User: The target is the bacterial Stage V sporulation protein S: MEKVLKVSSKSNPASVAGAIAGIIHERGNTEIQVIGAGALNQAIKAIAIARGFVAPSGINLVFIPAFRDVKVNNESRTAIKLIINSRKRR

The starting binder is a nanobody: QLQLVESGGGLVQAGGSLRLSCTASGSLARMGWFRQGPGKEREFVAVIIVRSGYTYYVDSVKGRFTISRDNAKNTLYLQMNSLKSEDTAVYYCAAAGPYSVDPQYWGKGTRVTVSS

The two are predicted to dock like this:
């Protein structure tokens, strides 16, 4: 079962934000995987949009970046994972 | 294979309203609307999270557009009020699984033209 959102440089940030919001409402956390600067840009924009999406529900999103090695076409690549968690708003 | 068929597009004066429908053969975790204006990229408009009923909108349509779904009919709606010329576009119904960042299924689109 794949629980990681794979975001690319061509991903629509608002669409990704909808995925984040849906998962956050069900499970409280999710992860994004990106390779390269363009994908990272879209993922960060998506998290920013998702904070606006979930704010009316009293949810605040935070994330922690981490390096991960992944295999793409049998080559080792360095990816960034964005580990997203929810907090209650104060 | 999920089938999505849009209807309800047409010509409308600025300030007017239209309701778009999307008849679906089933559902996925997220269902929504995108639009593509002349010479522009397809852009996100609105999404509904099927299980929870939560809805989200691009800022430019907040307060004017309302997405909704009739679970019994597997029909997705977009109520568009206070239409502006900038809303002129082909509107697409779309559906995505819970971990798909991009929609997996698309309708053929319905054209909306807003005249001044």
């Amino acid at each position: 079962m794949e629980k990681v959102l794979k975001v690319s440089s061509k991903s629509n940030p608002a669409s990704v934000a909808g995925a984040i919001a849906g998962i956050i409402h069900e499970r409280g956390n999710t992860e994004i995987q990106v390779i390269g600067a363009g994908a990272l840009n879209q993922a960060i924009k998506a998290i920013a949009i998702a904070r606006g999406f979930v704010a009316p529900s009293g949810i605040n999103l935070v994330f922690i970046p981490a390096f991960r090695d992944v295999k793409v076409n049998n080559e080792s690549r360095t990816a960034i994972k964005l580990i997203i968690n929810s907090r209650k708003r104060r | 294979q999920l089938q999505l068929v849009e209807s309800g597009g047409g010509l409308v004066q600025a300030g007017g309203s239209l309701r778009l429908s999307c008849t679906a053969s089933g559902s996925l975790a997220r269902m929504g609307w995108f639009r593509q204006g002349p010479g522009k990229e397809r852009e996100f408009v609105a999404v509904i999270i099927v299980r929870s009923g939560y809805t989200y909108y691009v800022d430019s349509v907040k307060g004017r557009f309302t997405i909704s779904r009739d679970n019994a009919k597997n029909t997705l709606y977009l109520q568009m009020n206070s239409l502006k010329s900038e809303d002129t576009a082909v509107y697409y119904c779309a559906a995505a699984g819970p971990y798909s960042v991009d929609p997996q299924y698309w309708g053929k689109g319905t054209r909306v033209t807003v005249s001044s």

How does it sit on the target?

Advisor: All structures and outcomes here are predicted, not measured. Numbering is sequential along each chain, with no antibody scheme, and residues are the binder's unless marked as the target's.

The nanobody covers a helix and neighbouring loops. Arg30 rests on target Ala19, Ile49 on target Gly22 and Tyr54 on target His25, while Arg51 forms a salt bridge with target Glu26. Phe44 and Tyr56 both meet target Phe53. Tyr99 lies against target Lys3, Leu5 and Ile23, and the Val101 backbone hydrogen-bonds to target Ser15.

Each candidate mutates the parent, meaning the best design so far.

User: What does Tyr99Phe do?

Advisor: The predicted effect is neutral. Without its hydroxyl, the ring keeps target Ile23 but trades target Lys3 and Leu5 for Gly22 and Glu26. The Arg51 salt bridge also disappears, with no evident net cost. The parent stays.

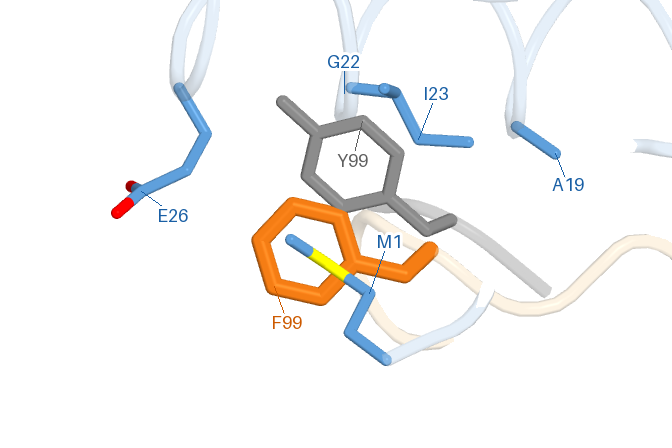
Tyr99Phe near target Gly22, Ile23 and Glu26, with the old binder overlaid on the new pose, old side chain gray, new orange and target residues blue. Only one of the repeated predictions is pictured each time, with dashes for its possible hydrogen bonds; the text goes by what most predictions agree on, which may be fewer bonds.

User: And Val47His?

Advisor: Computed binding holds level. Valine only grazes target Gly18, whereas the larger histidine settles against it. That added contact brings no clear benefit, so valine remains.

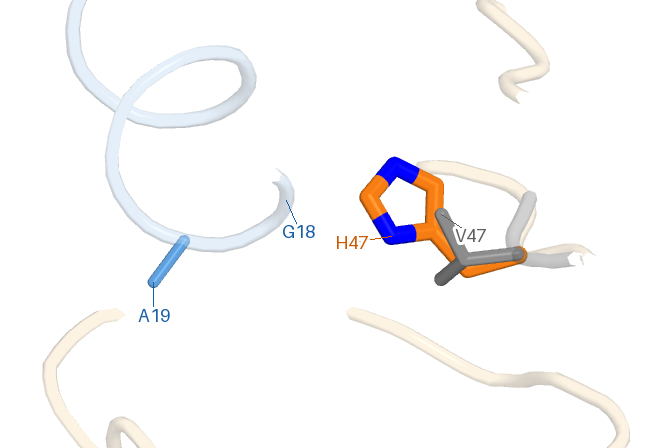
Val47His beside target Gly18 and Ala19.

User: What about Tyr99Ala?

Advisor: It is predicted to be harmless, though it is not adopted. Alanine gives up the ring's packing against target Lys3, Leu5 and Ile23 and merely brushes target Glu2 and Leu5. This suggests the ring contributes little overall.

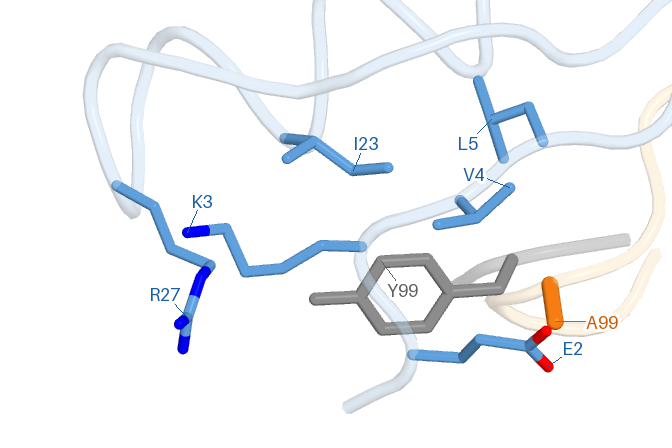
Tyr99Ala with target Glu2, Lys3, Leu5 and Ile23.

User: How does Tyr54Leu fare?

Advisor: The modelled interface improves, and this candidate becomes the parent. Leucine lies against target His25 as tyrosine does, while Val101 loses touch with target Lys6. A smaller nonpolar side chain may fit better here, but the contacts do not explain the gain.

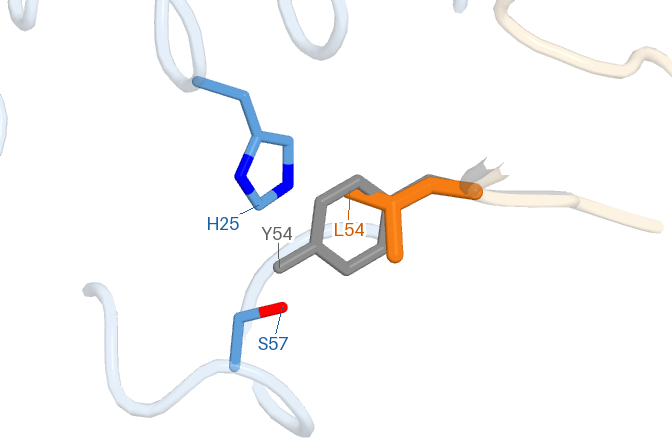
Tyr54Leu with target His25 and Ser57.

User: What happens with Tyr56Ala?

Advisor: Computed binding goes down sharply, so tyrosine stays. Its ring spans target Ala21 and Phe53, whereas alanine reaches only the latter, and Phe44 loses that same phenylalanine. New contacts elsewhere do not compensate. A methyl group is probably too small to cover this hydrophobic patch.

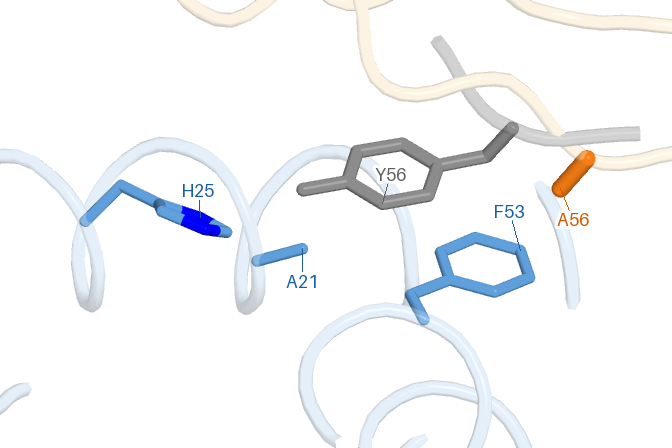
Tyr56Ala with target Ala21, His25 and Phe53.

User: And Tyr56Trp?

Advisor: The modelled interface is about as good as the parent's, which is retained. Tryptophan leaves target Ala21 but covers the target's Ile49, Gly52 and Phe53, while Val101 loses its hydrogen bond. Taken with alanine, this suggests the position needs bulk that either aromatic side chain can supply.

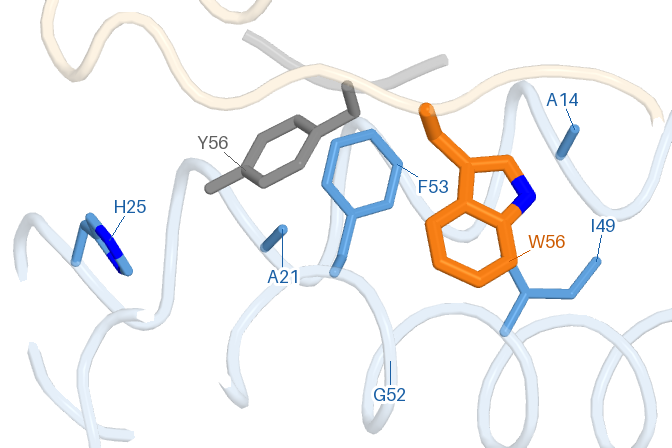
Tyr56Trp with target Ala21, Ile49, Gly52 and Phe53.

User: What does Asp102His do?

Advisor: It is predicted to destabilize the complex and is dropped. Aspartate only skims target Ser11, Asn12 and Ser15, while histidine packs against target Ser11 and hydrogen-bonds to it. These contacts do not account for the decline, though losing the negative charge might.

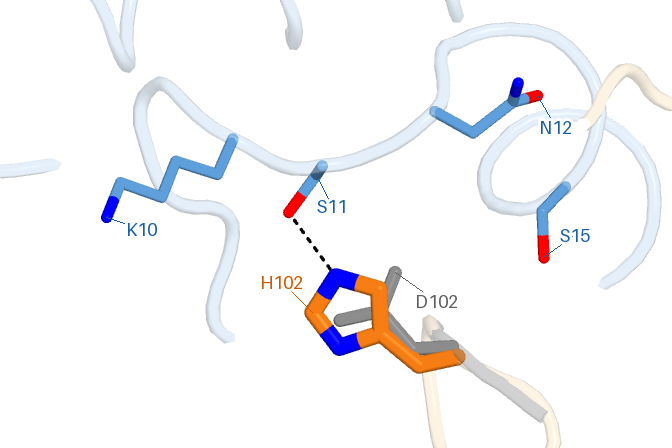
Asp102His near target Lys10, Ser11, Asn12 and Ser15.

User: How about Val101Pro?

Advisor: Computed binding is essentially unchanged, and the parent keeps valine. Proline preserves the backbone hydrogen bond to target Ser15 and adds one to the backbone of target Val16, but loses valine's packing against target Leu5 and Val16. The gains and losses may cancel.

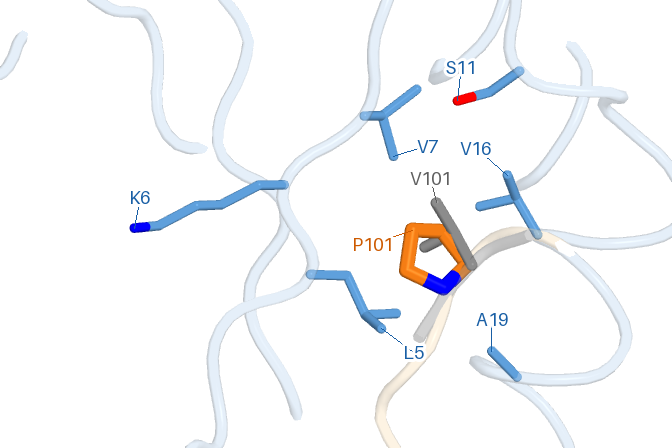
Val101Pro with target Leu5, Lys6, Val7 and Val16.

User: What comes of Ile49Trp in the binder?

Advisor: The predicted effect is positive, making this the new parent. Isoleucine meets only target Gly22. Tryptophan stretches across target Ala19, Gly22 and Ile23 and hydrogen-bonds to the backbone of target Gly18. Glycines leave a helix surface shallow and its backbone exposed, which plausibly suits a flat ring with an NH donor. Val101 also gains target Lys6 and Val7, while the Arg51 salt bridge is lost.

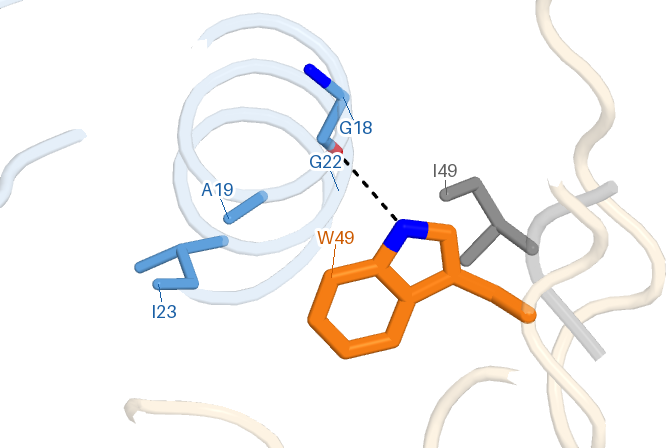
Ile49Trp with target Gly18, Ala19, Gly22 and Ile23.

User: And Arg30Thr?

Advisor: This mutation is predicted to be very harmful, so arginine stays. In the parent it leans on target Ala19. With the short, uncharged threonine, the nanobody cannot be placed reliably, so there are no new contacts to interpret.

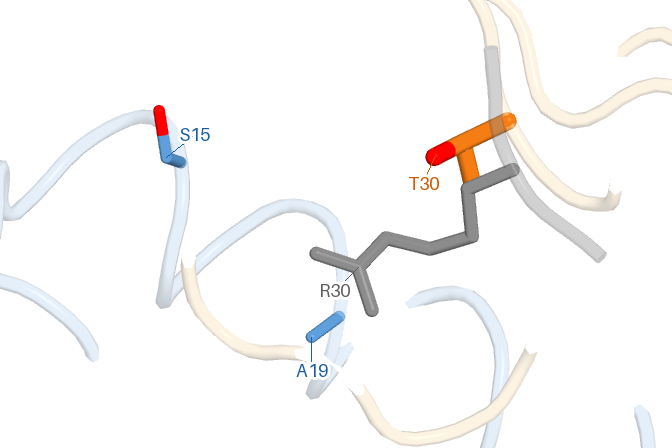
Arg30Thr with target Ser15 and Ala19.

User: What about Ser100Thr?

Advisor: The predicted effect is negligible, and serine remains. Neither residue holds a consistent contact with the target, so the extra methyl group probably has nothing to engage.

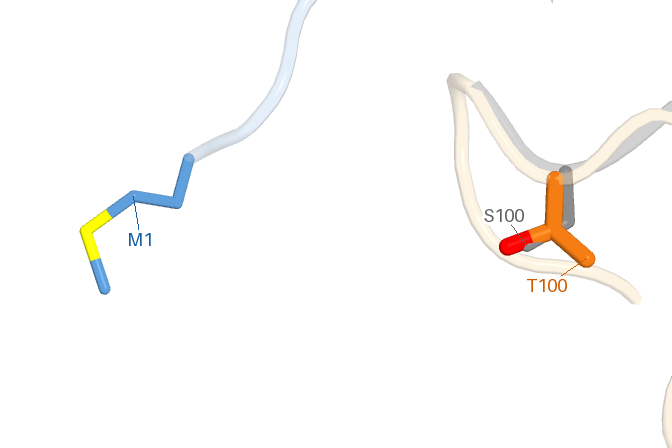
Ser100Thr with target Met1.

User: What does Val101Pro do on the current parent?

Advisor: Computed binding goes up, and proline is carried forward. Both residues sit against target Leu5, Lys6 and Val7, but proline restores the backbone hydrogen bond to target Ser15, which this parent lacks. Asp102 gains a hydrogen bond to target Ser11, while Tyr99 lets go of target Leu5.

Proline's rigid ring may hold the loop in a favorable shape. Only Trp49 distinguishes this candidate from the earlier proline one, so the benefit appears to depend on it.

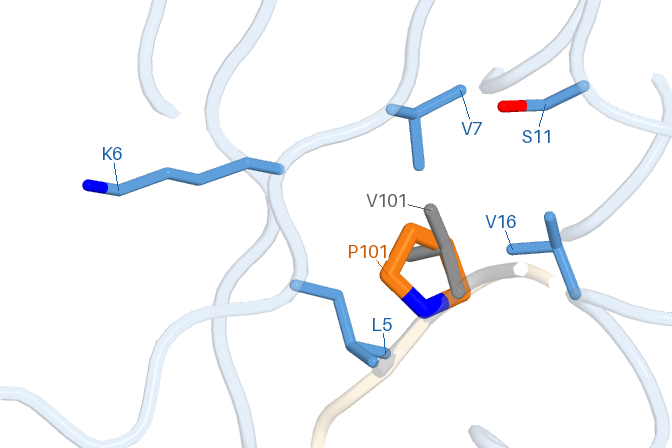
Val101Pro with target Leu5, Lys6, Val7 and Ser11.

User: How does Arg30Trp fare?

Advisor: The modelled interface deteriorates badly, and the candidate is set aside. Arginine's contact with target Ala19 is lost, and tryptophan scarcely reaches target Ser15. A stiff, bulky ring seems a poor substitute for a flexible, charged chain.

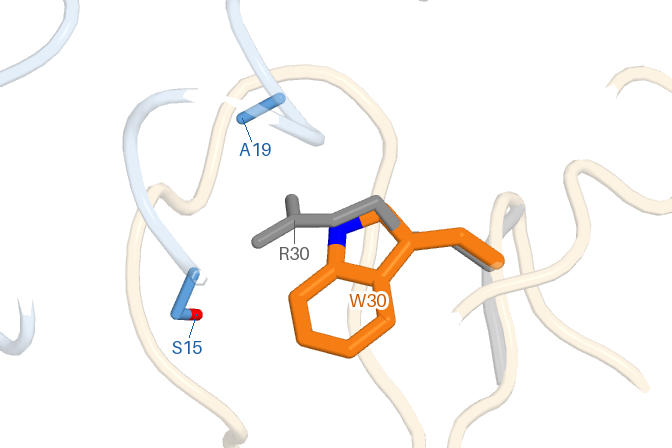
Arg30Trp near target Ser15 and Ala19.

User: And Trp49Arg?

Advisor: The predicted effect is negative, so tryptophan stays. Arginine keeps target Gly22 and forms a salt bridge with target Glu26, and Ser52 and Tyr56 gain hydrogen bonds. However, the packing against target Ala19 and Ile23 goes, as does the bond to target Gly18. Covering the helix appears to be worth more than these polar additions.

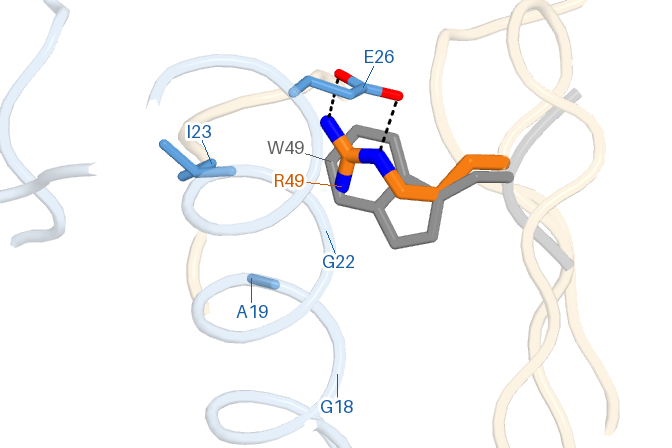
Trp49Arg with target Gly18, Ala19, Gly22, Ile23 and Glu26.

User: What happens with Leu54Phe?

Advisor: Computed binding barely moves, and leucine is kept. Phenylalanine takes over the contact with target His25, and Tyr56 gains hydrogen bonds to the backbone of target Ala21 and Gly22. Since a ring is tolerated, tyrosine's drawback here may be its hydroxyl more than its size, although the parents differ.

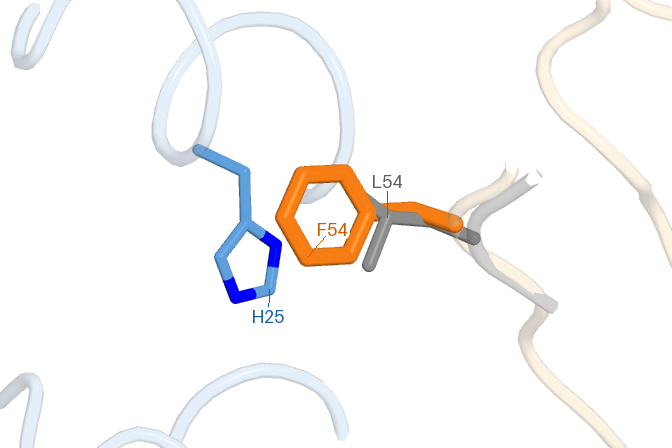
Leu54Phe beside target His25.

User: What about Ser100Asp?

Advisor: It is predicted to be harmless but offers no advantage, so the parent stands. Like serine, aspartate makes only glancing contact with target Leu5 and Ala19, and its charge finds no partner.

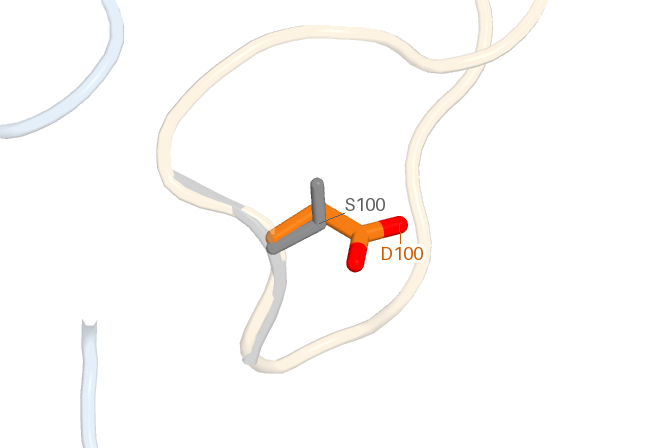
Ser100Asp, with no target residue close enough to draw.

User: What does Arg30Tyr do?

Advisor: It is predicted to destabilize the complex severely and is not kept. Tyrosine rests on target Ala19 as arginine does, and Arg51 even regains its salt bridge, so the contacts leave the loss unexplained. Threonine, tryptophan and tyrosine all lack arginine's charge and flexible reach, either of which might matter.

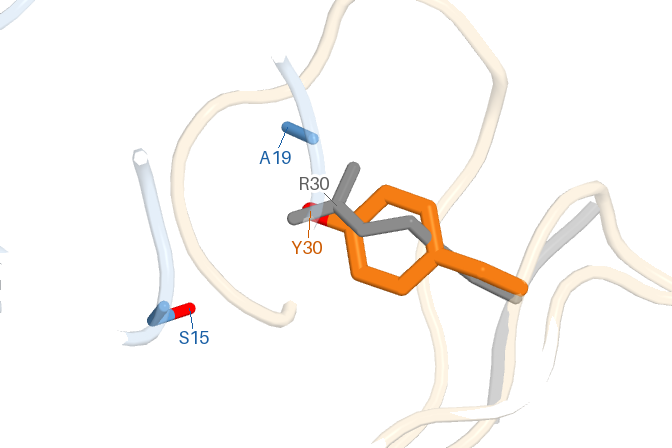
Arg30Tyr beside target Ser15 and Ala19.

User: And Ser100Trp?

Advisor: The modelled interface neither improves nor deteriorates appreciably, so serine stays. Tryptophan swaps faint contacts with target Leu5 and Ala19 for packing against target Met1. Chain ends are often mobile, which may be why this adds little.

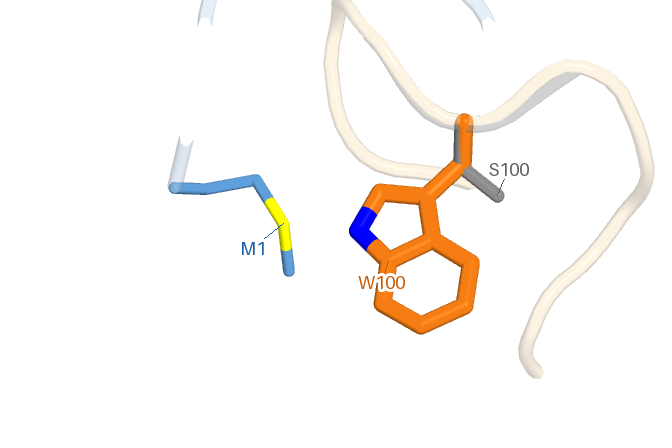
Ser100Trp with target Met1.

User: Which design comes out best?

Advisor: Tyr54Leu + Ile49Trp + Val101Pro has far better computed binding than the starting design, and its interface is predicted with confidence.

Its sequence is: QLQLVESGGGLVQAGGSLRLSCTASGSLARMGWFRQGPGKEREFVAVIWVRSGLTYYVDSVKGRFTISRDNAKNTLYLQMNSLKSEDTAVYYCAAAGPYSPDPQYWGKGTRVTVSS

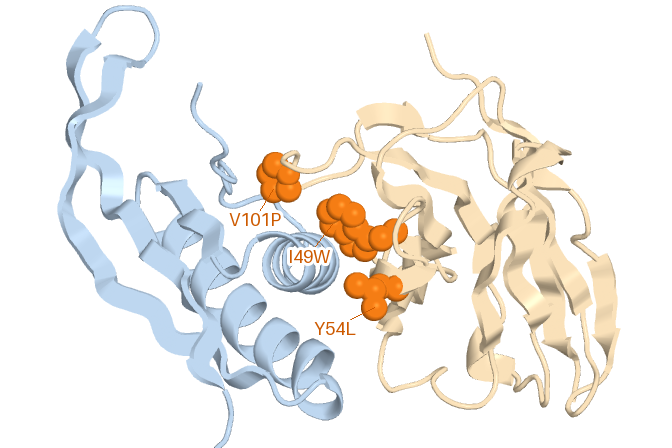
The whole final complex, with the target pale blue, the binder pale orange and the side chains of Tyr54Leu + Ile49Trp + Val101Pro as orange spheres.

User: What does this target want from a binder?

Advisor: The predictions favor broad coverage of the helix: tryptophan at binder position 49 over target Gly18 and Gly22, an aromatic at 56 against target Phe53, and leucine or phenylalanine at 54 against target His25. They strongly favor arginine at 30, beside target Ala19. With Trp49 present, they prefer proline at 101 against the target's Leu5 to Val7 loop, with Asp102 bonding to target Ser11 and Asn12.

Positions 47, 99 and 100 tolerate the mutations tried. The predictions argue against replacing Arg30, shrinking Tyr56 to alanine, or putting arginine at 49 or histidine at 102, even when new hydrogen bonds or salt bridges appear.